# Minibinder design review: a polymerase beta nucleotidyltransferase domain-containing protein

The target was a polymerase beta nucleotidyltransferase domain-containing protein from Hyphomicrobiales.

Target sequence: MARPNPESALRFPLSTIFGTEANVRVMRELSLHGGQLSVGNLINRTKISRPPILASLATLTSFQIVTESGTGYARLFSLNRGSPFYTPVQALFETEERRFADILAAVKECASLFGDKVVAAWVFGSVARGEDKASSDLDVALIADAPDIETIQNGSIDFLAAKGKELSFAPSINTLSITDLKRLRQSDDPLWKAFLNEGLVVLGPRPESIAM

Starting binder sequence: MSAEQYLAKLEEIVEDFENGEIDAEHARRRFENAFYMFEVVGGDDPEAQERAEALLERLREALAA

In silico complex, binder last:
């Protein structure tokens, strides 16, 4: 498919600066690091191969958002502190990082509302694996005693739905008892495997410690 | 994604600053964000908390030098 009508590079640089995943990932790594990185550092940090990294650096340097120092093997790249875009780009990636942190903190806060009744809370599934899509739910497991399951399930749905509106995520909550976990382990259920292999613990013990 | 991964991030940030690879502003900001995430996923473990706080003190000493 043909590209859209071209835009003035001088008037609308953002379409090119943010126009490829490689450009965004290179800028994220430079912003998060705050100093200078080599091509090798960028390949390792982004897991993108050398040709797209070099193309990205050439593009970002041509827009003067990235600067290069050194020569040959010692080439180092950084965000250009003199660019009008420096501070907004830093703020953008800081917001990206803080929002995800706040999402996990919301899950922890949710679990904590029930005091000792919730003994563990885990994020699992595609988000925990780093493989989620925009349409994916945030899969949350809450571990509690059987009499409390319905109350915790209903209360956590209400709490996390409000947080999801605030922080732009869709919660999917699974409240389980320790007895449920032991049954899932004994049957080698795919859900147990997900907890064990993927679970990001936000409260309490790991799955293997609780379902002995 | 684990508490150990965030502890490793905290140490990396301190080392980057001590080696002159990043400035104080970036070191503080990156450390604060990583420490926040660490406290979400690992702050309940006293040994892990002690290690994270030692890294905070190490950063404070480096910033003061």
């Amino acid at each position: 498919m043909a590209r859209p009508n071209p835009e003035s590079a001088l008037r609308f640089p953002l379409s090119t600066i943010f126009g490829t995943e490689a450009n965004v990932r290179v800028m994220r790594e430079l912003s998060l690091h705050g100093g200078q990185l080599s091509v090798g550092n960028l390949i390792n940090r982004t897991k993108i191969s050398r040709p797209p990294i070099l193309a990205s650096l050439a593009t970002l340097t041509s827009f003067q958002i990235v600067t290069e120092s050194g020569t040959g093997y010692a080439r180092l790249f950084s965000l250009n502190r003199g660019s009008p875009f420096y501070t907004p780009v830093q703020a953008l990636f800081e917001t990206e990082e803080r929002r995800f942190a706040d999402i996990l903190a919301a899950v922890k806060e949710c679990a904590s509302l029930f005091g000792d009744k919730v003994v563990a809370a885990w994020v699992f599934g595609s988000v925990a694996r780093g493989e989620d899509k925009a349409s994916s739910d945030l899969d949350v497991a809450l571990i509690a005693d059987a009499p409390d399951i319905e109350t915790i399930q209903n209360g956590s749905i209400d709490f996390l739905a409000a947080k999801g509106k605030e922080l732009s995520f869709a919660p999917s909550i699974n409240t389980l008892s320790i007895t449920d976990l032991k049954r899932l382990r004994q049957s080698d259920d795919p859900l147990w495997k997900a907890f064990l292999n993927e679970g990001l613990v936000v409260l309490g013990p790991r799955p293997e410690s609780i379902a002995m | 994604m684990s508490a150990e991964q965030y502890l490793a991030k905290l140490e990396e940030i301190v080392e980057d600053f001590e080696n002159g690879e990043i400035d104080a502003e970036h070191a503080r900001r990156r450390f604060e964000n990583a420490f926040y995430m660490f406290e979400v996923v690992g702050g309940d473990d006293p040994e892990a908390q002690e290690r994270a706080e030692a890294l905070l003190e190490r950063l404070r000493e480096a910033l003061a030098a």

All structures and binding outcomes described here were computed predictions, with no experimental measurement behind them.

## Arg30→Glu

With Arg30→Glu, the binder was predicted to rank below the starting design, which remained the reference for comparison. Arg30, on the binder's second helix, had rested against target Leu32 and His33 and hydrogen-bonded to their backbone. The glutamate variant could not be placed reliably on the target. Arginine can donate hydrogen bonds to backbone carbonyls, whereas the shorter, negatively charged glutamate cannot, which plausibly explained the loss.

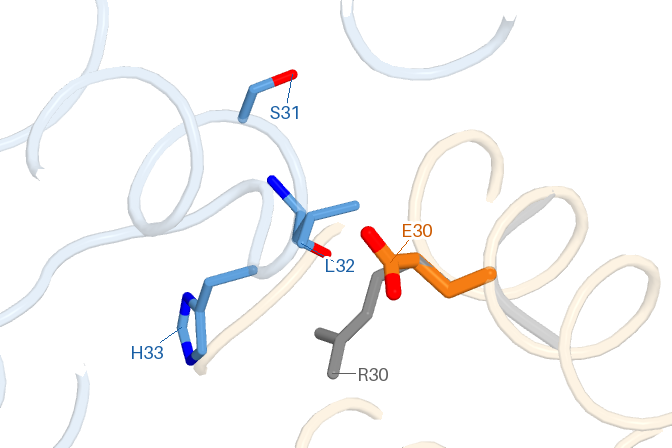
Arg30→Glu, with the variant laid onto the earlier design's pose, showing the old side chain in gray, the new one in orange and target Ser31, Leu32 and His33 in blue. Only one of the repeated predictions is pictured each time, with dashes for its possible hydrogen bonds; some don't hold up in repeat predictions, and the text doesn't count them.

## Arg30→Gln and Tyr36→Phe

Relative to the reference, Arg30→Gln with Tyr36→Phe was predicted to disfavor complex formation, and the pair was dropped. No dependable binding geometry emerged. Glutamine lacked the charge and reach of binder Arg30. Farther along helix 2, Tyr36 had lain against target Arg98, Ala101 and Asp102, making a hydrogen bond to Asp102 that a phenylalanine side chain could not supply. Either change could have been responsible.

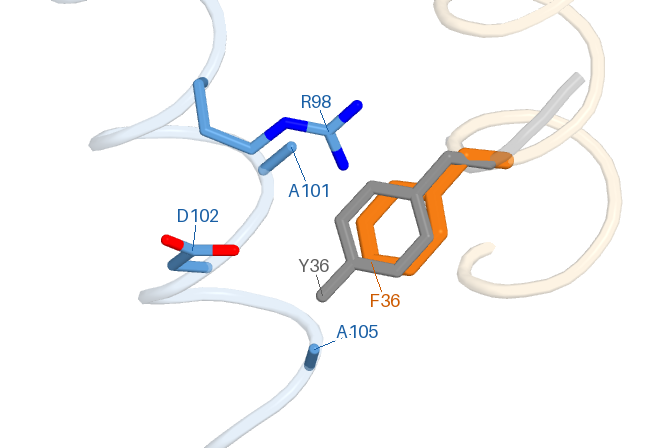
Binder Tyr36→Phe beside target Arg98, Ala101, Asp102 and Ala105.

## Met37→Trp

Met37→Trp was worth a look because it left predicted binding about where it was. On binder helix 2, methionine had nestled against target Phe100, Ala101 and Leu104. Tryptophan kept those contacts and also reached target Glu97. This hydrophobic patch apparently had room for a larger side chain but offered no clear reward for it, and the reference kept Met37.

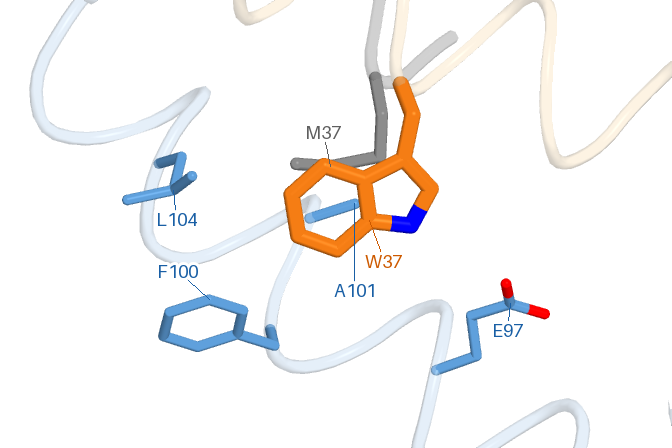
Binder Met37→Trp with target Glu97, Phe100, Ala101 and Leu104.

## Asp16→Gly and Arg29→Met

The predicted consequence of Asp16→Gly with Arg29→Met was weakened binding, so neither was kept. Binder Asp16, on helix 1, had only grazed target His33 and Arg45, while Arg29, on helix 2, had formed a salt bridge with target Glu94. The variant's placement was uncertain. Methionine could not preserve that charge pair, and glycine tends to destabilize helices, so both changes were reasonable suspects.

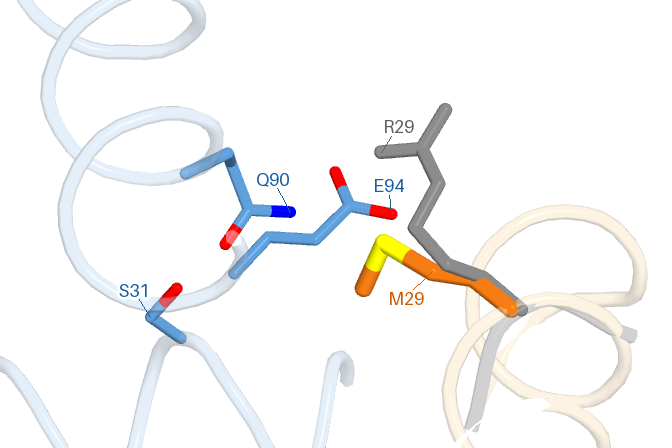
Binder Arg29→Met near target Ser31, Gln90 and Glu94.

## Glu4→Lys and Glu21→Asp

In predicted binding, the variant carrying Glu4→Lys and Glu21→Asp was essentially unchanged. Binder position 4, on helix 1, made no lasting contact with the target with either charge. At loop position 21, aspartate skimmed target His33, Gly35 and Gln36 just as glutamate had. Both positions seemed peripheral, and the reference stood.

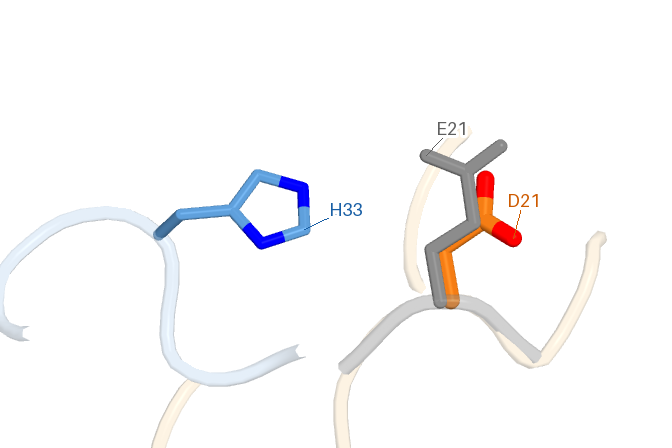
Binder Glu21→Asp next to target His33.

## Glu12→Gln and Met37→Ile

With Glu12→Gln and Met37→Ile, the binder was expected to rank alongside the reference, and the changes were not adopted. On helix 1, Gln12 gave up the salt bridge to target Arg45. Binder Ile37 met target Glu97 and Ala101 but no longer reached Phe100 or Leu104. Binder Arg29 also lost its close packing against target Glu94, and binder Glu39 its backbone hydrogen bond to target Lys108. The contacts did not explain why these losses cost so little.

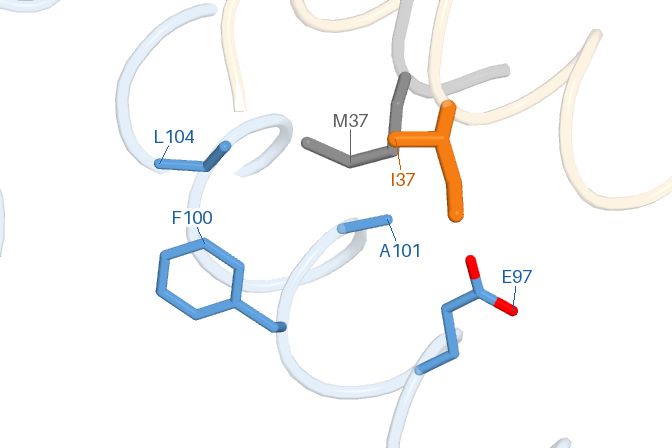
Binder Met37→Ile with target Glu97, Phe100, Ala101 and Leu104.

## Glu25→Asp

Relative to the reference, Glu25→Asp seemed to leave modelled complex formation unaffected. Neither residue at this position on binder helix 2 engaged the target consistently. Shortening the side chain while keeping its charge therefore probably disturbed little at the interface, and Glu25 stayed.

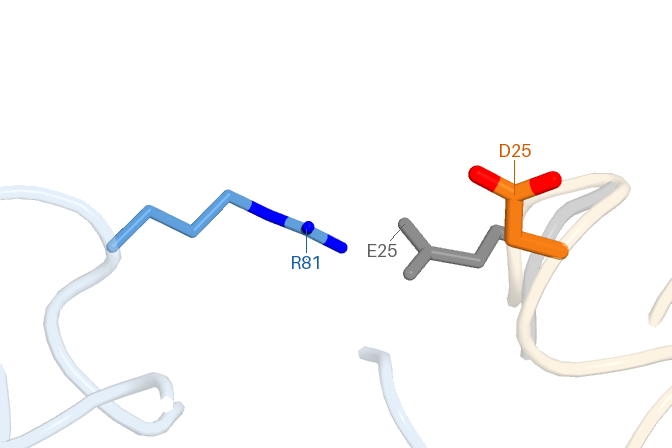
Binder Glu25→Asp shown with target Arg81.

## Glu25→Tyr and Arg30→Leu

Glu25→Tyr with Arg30→Leu merited a look because the pair impaired predicted binding. The variant had no well-defined bound position and was set aside. Binder Glu25 had held no stable contact, whereas leucine at position 30 could not reproduce arginine's hydrogen bonds to the backbone of target Leu32 and His33. Losing arginine seemed the likelier cause, although the bulky tyrosine was never tested alone.

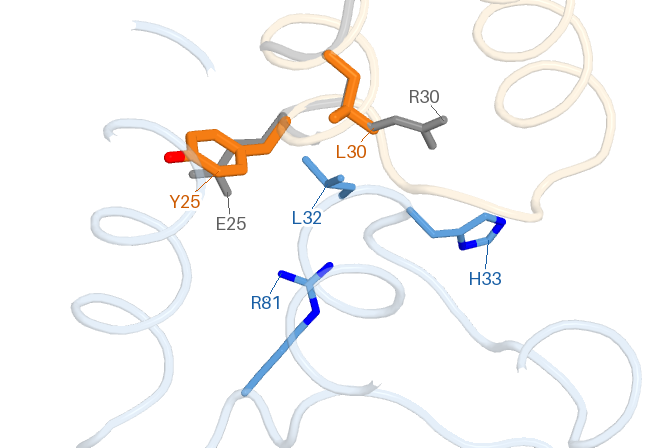
Binder Arg30→Leu and Glu25→Tyr, laid onto the earlier design's pose, with target Leu32, His33 and Arg81.

## Val40→Glu

The computed consequence of Val40→Glu was weaker binding, and valine was retained. Near the end of binder helix 2, Val40 had sat against target Leu104 and Ala105, with a backbone hydrogen bond to Lys108. No trustworthy complex was obtained with glutamate. Pressing a carboxylate onto this nonpolar surface probably cost more than any attraction to the nearby lysine could repay.

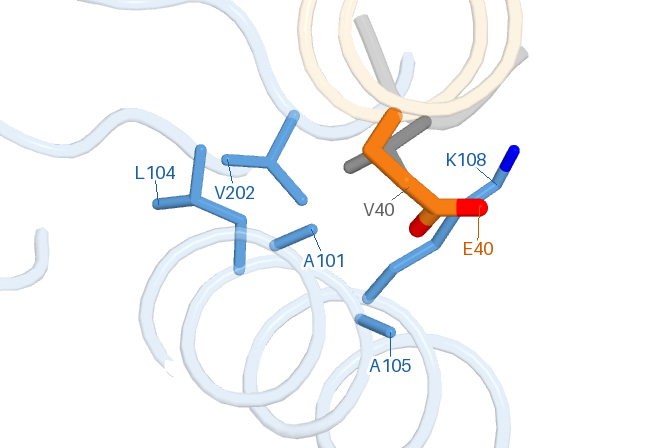
Binder Val40→Glu among target Ala101, Leu104, Ala105, Lys108 and Val202.

## Asn33→Arg

In predicted binding, the Asn33→Arg variant was improved, and it became the reference. In the middle of binder helix 2, asparagine had hydrogen-bonded to target Arg98. Arginine instead lay along target Glu94 and Glu97, formed salt bridges with them and hydrogen-bonded to the backbone of target Leu32. Its length and positive charge appeared well suited to this acidic stretch of the target helix.

The gain came despite some losses nearby. Binder Arg30 gave up its own hydrogen bond to target Leu32, and binder Arg29 no longer packed closely against target Glu94, though their salt bridge survived.

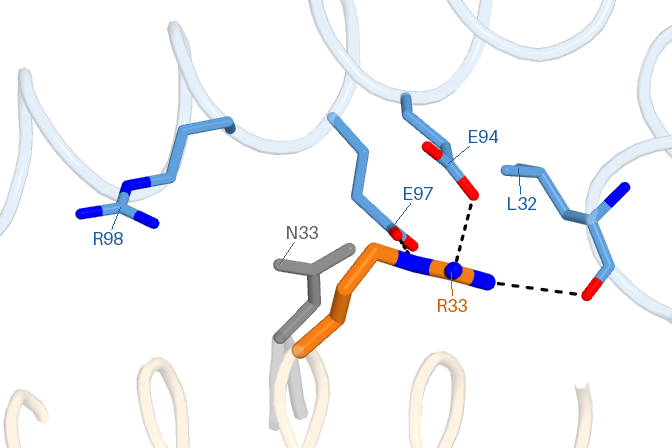
Binder Asn33→Arg with target Leu32, Glu94, Glu97 and Arg98.

## Glu21→Asn and Arg30→His

With Glu21→Asn and Arg30→His, the binder was predicted to rank far below the new reference, and both changes were discarded. Binder Glu21 had made only glancing contact with target His33, Gly35 and Gln36. Binder Arg30 had still leaned on target Leu32 and His33 and hydrogen-bonded to the His33 backbone. The variant's binding mode was unresolved. Histidine, shorter and mostly neutral, was probably a poor substitute for arginine, though the loop change may have contributed.

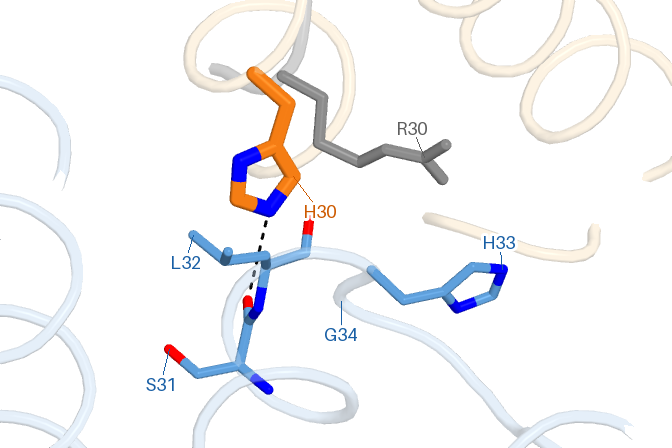
Binder Arg30→His beside target Ser31, Leu32, His33 and Gly34.

## Arg29→Gln

Relative to the reference, Arg29→Gln was predicted to disfavor complex formation, so arginine stayed. The salt bridge from this helix 2 position to target Glu94 dwindled to a marginal contact. Because the change was made alone, it suggested that the positive charge at binder position 29 mattered even with binder Arg33 engaging the same glutamate.

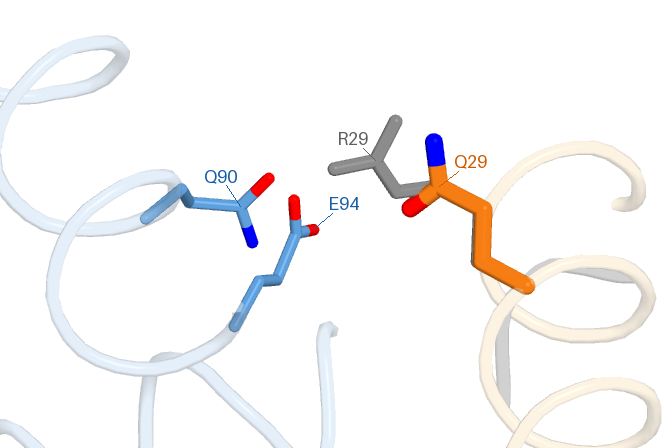
Binder Arg29→Gln near target Gln90 and Glu94.

## Arg33→Asn and Val40→Ile

Arg33→Asn with Val40→Ile deserved a look because it impaired modelled binding, and the variant was not kept. Binder Asn33 hydrogen-bonded to target Glu97 but lacked arginine's salt bridges and its link to the target Leu32 backbone. Binder Ile40 added contact with target Ala101 while losing the backbone hydrogen bond to Lys108.

Elsewhere, binder Met37 lost contact with target Leu104 and binder Asp44 lost its salt bridge to target Lys108, while binder Arg29 regained its packing against target Glu94. Undoing the earlier gain at position 33 was the simplest explanation, leaving the isoleucine's own effect unknown.

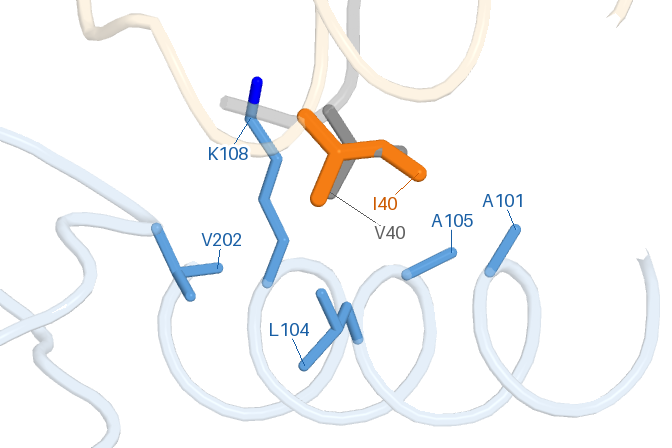
Binder Val40→Ile among target Ala101, Leu104, Ala105, Lys108 and Val202.

## Ile22→Thr

The expected consequence of Ile22→Thr was weakened binding, and the reference kept isoleucine. In the loop between the binder's first and second helices, Ile22 had pressed against target His33. The smaller, more polar threonine only brushed target His33 and Gly35. Binder Arg30 recovered its hydrogen bond to the backbone of target Leu32, but this apparently did not make up for the lost nonpolar contact.

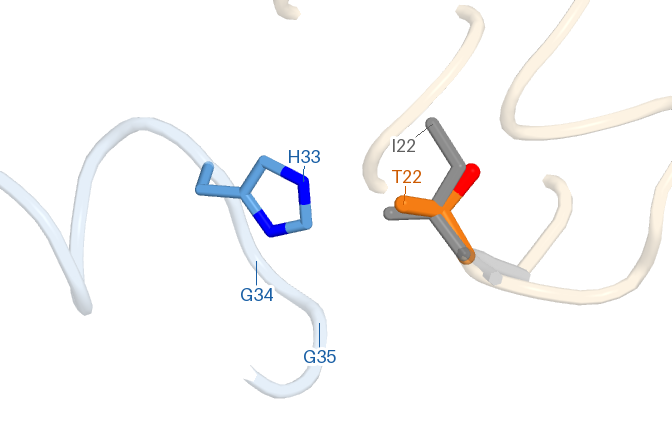
Binder Ile22→Thr beside target His33, Gly34 and Gly35.

## Glu12→Tyr and Val40→Ala

In predicted binding, the variant with Glu12→Tyr and Val40→Ala was severely impaired, and it was dropped. It could not be positioned with any certainty. Tyrosine removed the charge that had paired with target Arg45, and alanine offered less surface to target Leu104 and Ala105. Since losing the Arg45 salt bridge had been tolerated in the Glu12→Gln variant, suspicion fell on alanine's small size, tyrosine's bulk or both.

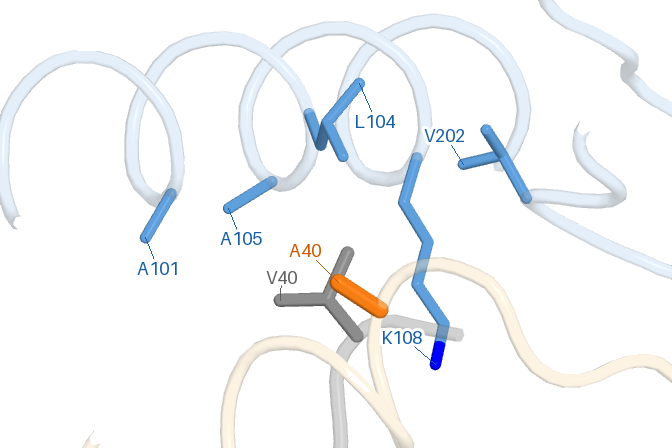
Binder Val40→Ala among target Ala101, Leu104, Ala105, Lys108 and Val202.

## His26→Leu and Arg33→Glu

With His26→Leu and Arg33→Glu, the binder was expected to rank far below the reference, and neither change went forward. No reliable arrangement of the complex was found. Early in binder helix 2, His26 had rested on target Gly34 and hydrogen-bonded to Arg81, Tyr86 and Gln90, bonds unavailable to a leucine side chain. Binder Glu33 put a negative charge where arginine had paired with target Glu94 and Glu97. Repulsion there was a likely cause, but leucine's share could not be separated.

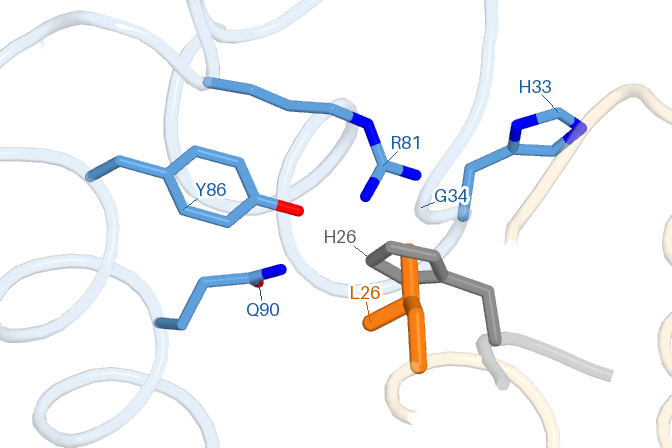
Binder His26→Leu with target His33, Gly34, Arg81, Tyr86 and Gln90.

## Val40→Ile and Val41→Ile

Relative to the reference, Val40→Ile with Val41→Ile was predicted to favor complex formation, and this variant became the reference. At the end of binder helix 2, Ile40 reached target Ala101 while keeping the contacts with Leu104 and Ala105 and the backbone hydrogen bond to Lys108. Binder Ile41 lay against target Leu200, as valine had, and binder Arg29 gained a hydrogen bond to target Gln90. Slightly larger aliphatic side chains may have filled this nonpolar region more completely, although neither change could be credited alone.

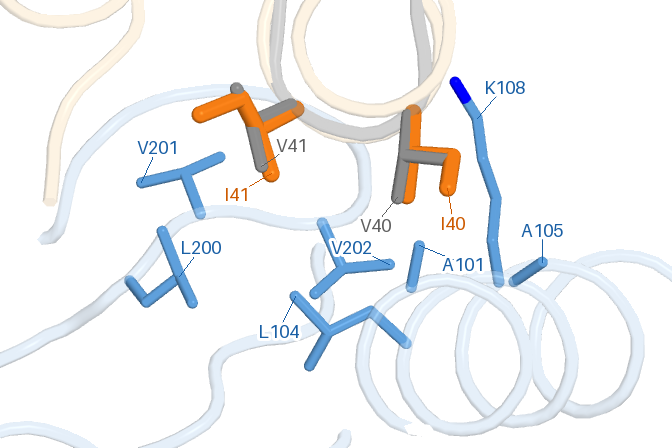
Binder Val40→Ile and Val41→Ile with target Ala101, Leu104, Ala105, Lys108, Leu200, Val201 and Val202.

## Ile13→Thr and His26→Met

Ile13→Thr with His26→Met was worth a look because it improved predicted binding, and both changes were carried forward. Binder position 13, on helix 1, had no persistent target contact before or after. Binder Met26 stayed against target Gly34 but gave up histidine's hydrogen bonds to Arg81, Tyr86 and Gln90. Binder Arg33 gained packing against target Leu32, while binder Arg29 lost its hydrogen bond to target Gln90.

The contacts did not readily explain the improvement, and neither change was tested separately. The histidine's hydrogen bonds did appear dispensable in this setting.

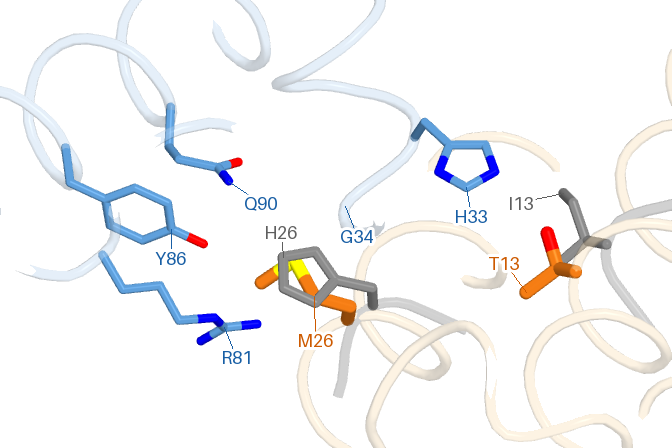
Binder His26→Met and Ile13→Thr with target His33, Gly34, Arg81, Tyr86 and Gln90.

## Asn33→Arg, Val40→Ile, Val41→Ile, Ile13→Thr and His26→Met together

The best design overall carried these five changes. It was predicted to bind far better than the starting design, and its interface was modelled with confidence.

Final binder sequence: MSAEQYLAKLEETVEDFENGEIDAEMARRRFERAFYMFEIIGGDDPEAQERAEALLERLREALAA

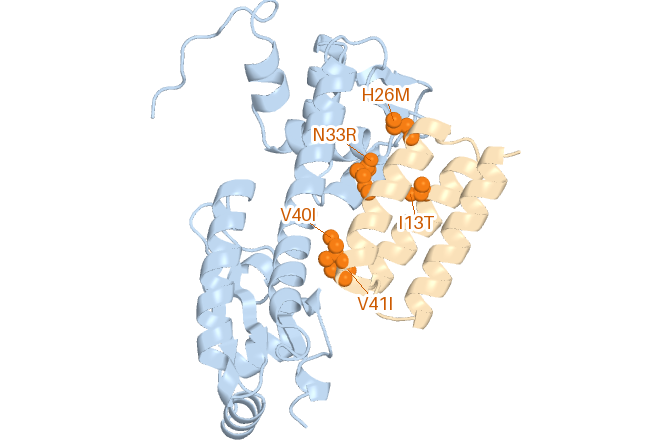
The whole final complex, with the target in pale blue, the binder in pale orange and the side chains that differ from the start as orange spheres.

## What the predictions favored against this target

Binder helix 2 carried most of the interface, and the predictions favored arginine at positions 29, 30 and 33. Arg29 paired with target Glu94, Arg30 engaged target Leu32 and His33, and Arg33 linked the target Leu32 backbone to Glu94 and Glu97. A single-change variant supported each, and another supported the nonpolar Ile22 in the preceding loop.

Farther along the helix, the predictions favored hydrophobic side chains facing target Phe100, Ala101, Leu104 and Ala105. Binder position 37 tolerated methionine, tryptophan or isoleucine, and isoleucines at 40 and 41 did better together than valines. Methionine served at binder position 26, against target Gly34, at least alongside Thr13.

In the final model, binder Met1 also lay against target Phe100, Leu104 and Leu200, and binder Tyr36 hydrogen-bonded to target Asp102. Binder Glu12, Asp23 and Asp44 paired with target Arg45, Arg81 and Lys108, respectively. None of these positions was tested in isolation, and the Glu12 pairing seemed expendable.

The predictions argued against replacing any of the three arginines, putting threonine at binder position 22, or placing glutamate at 30 or 40. Glutamate at 33 and alanine at 40 also looked best avoided, although each was seen only together with another change.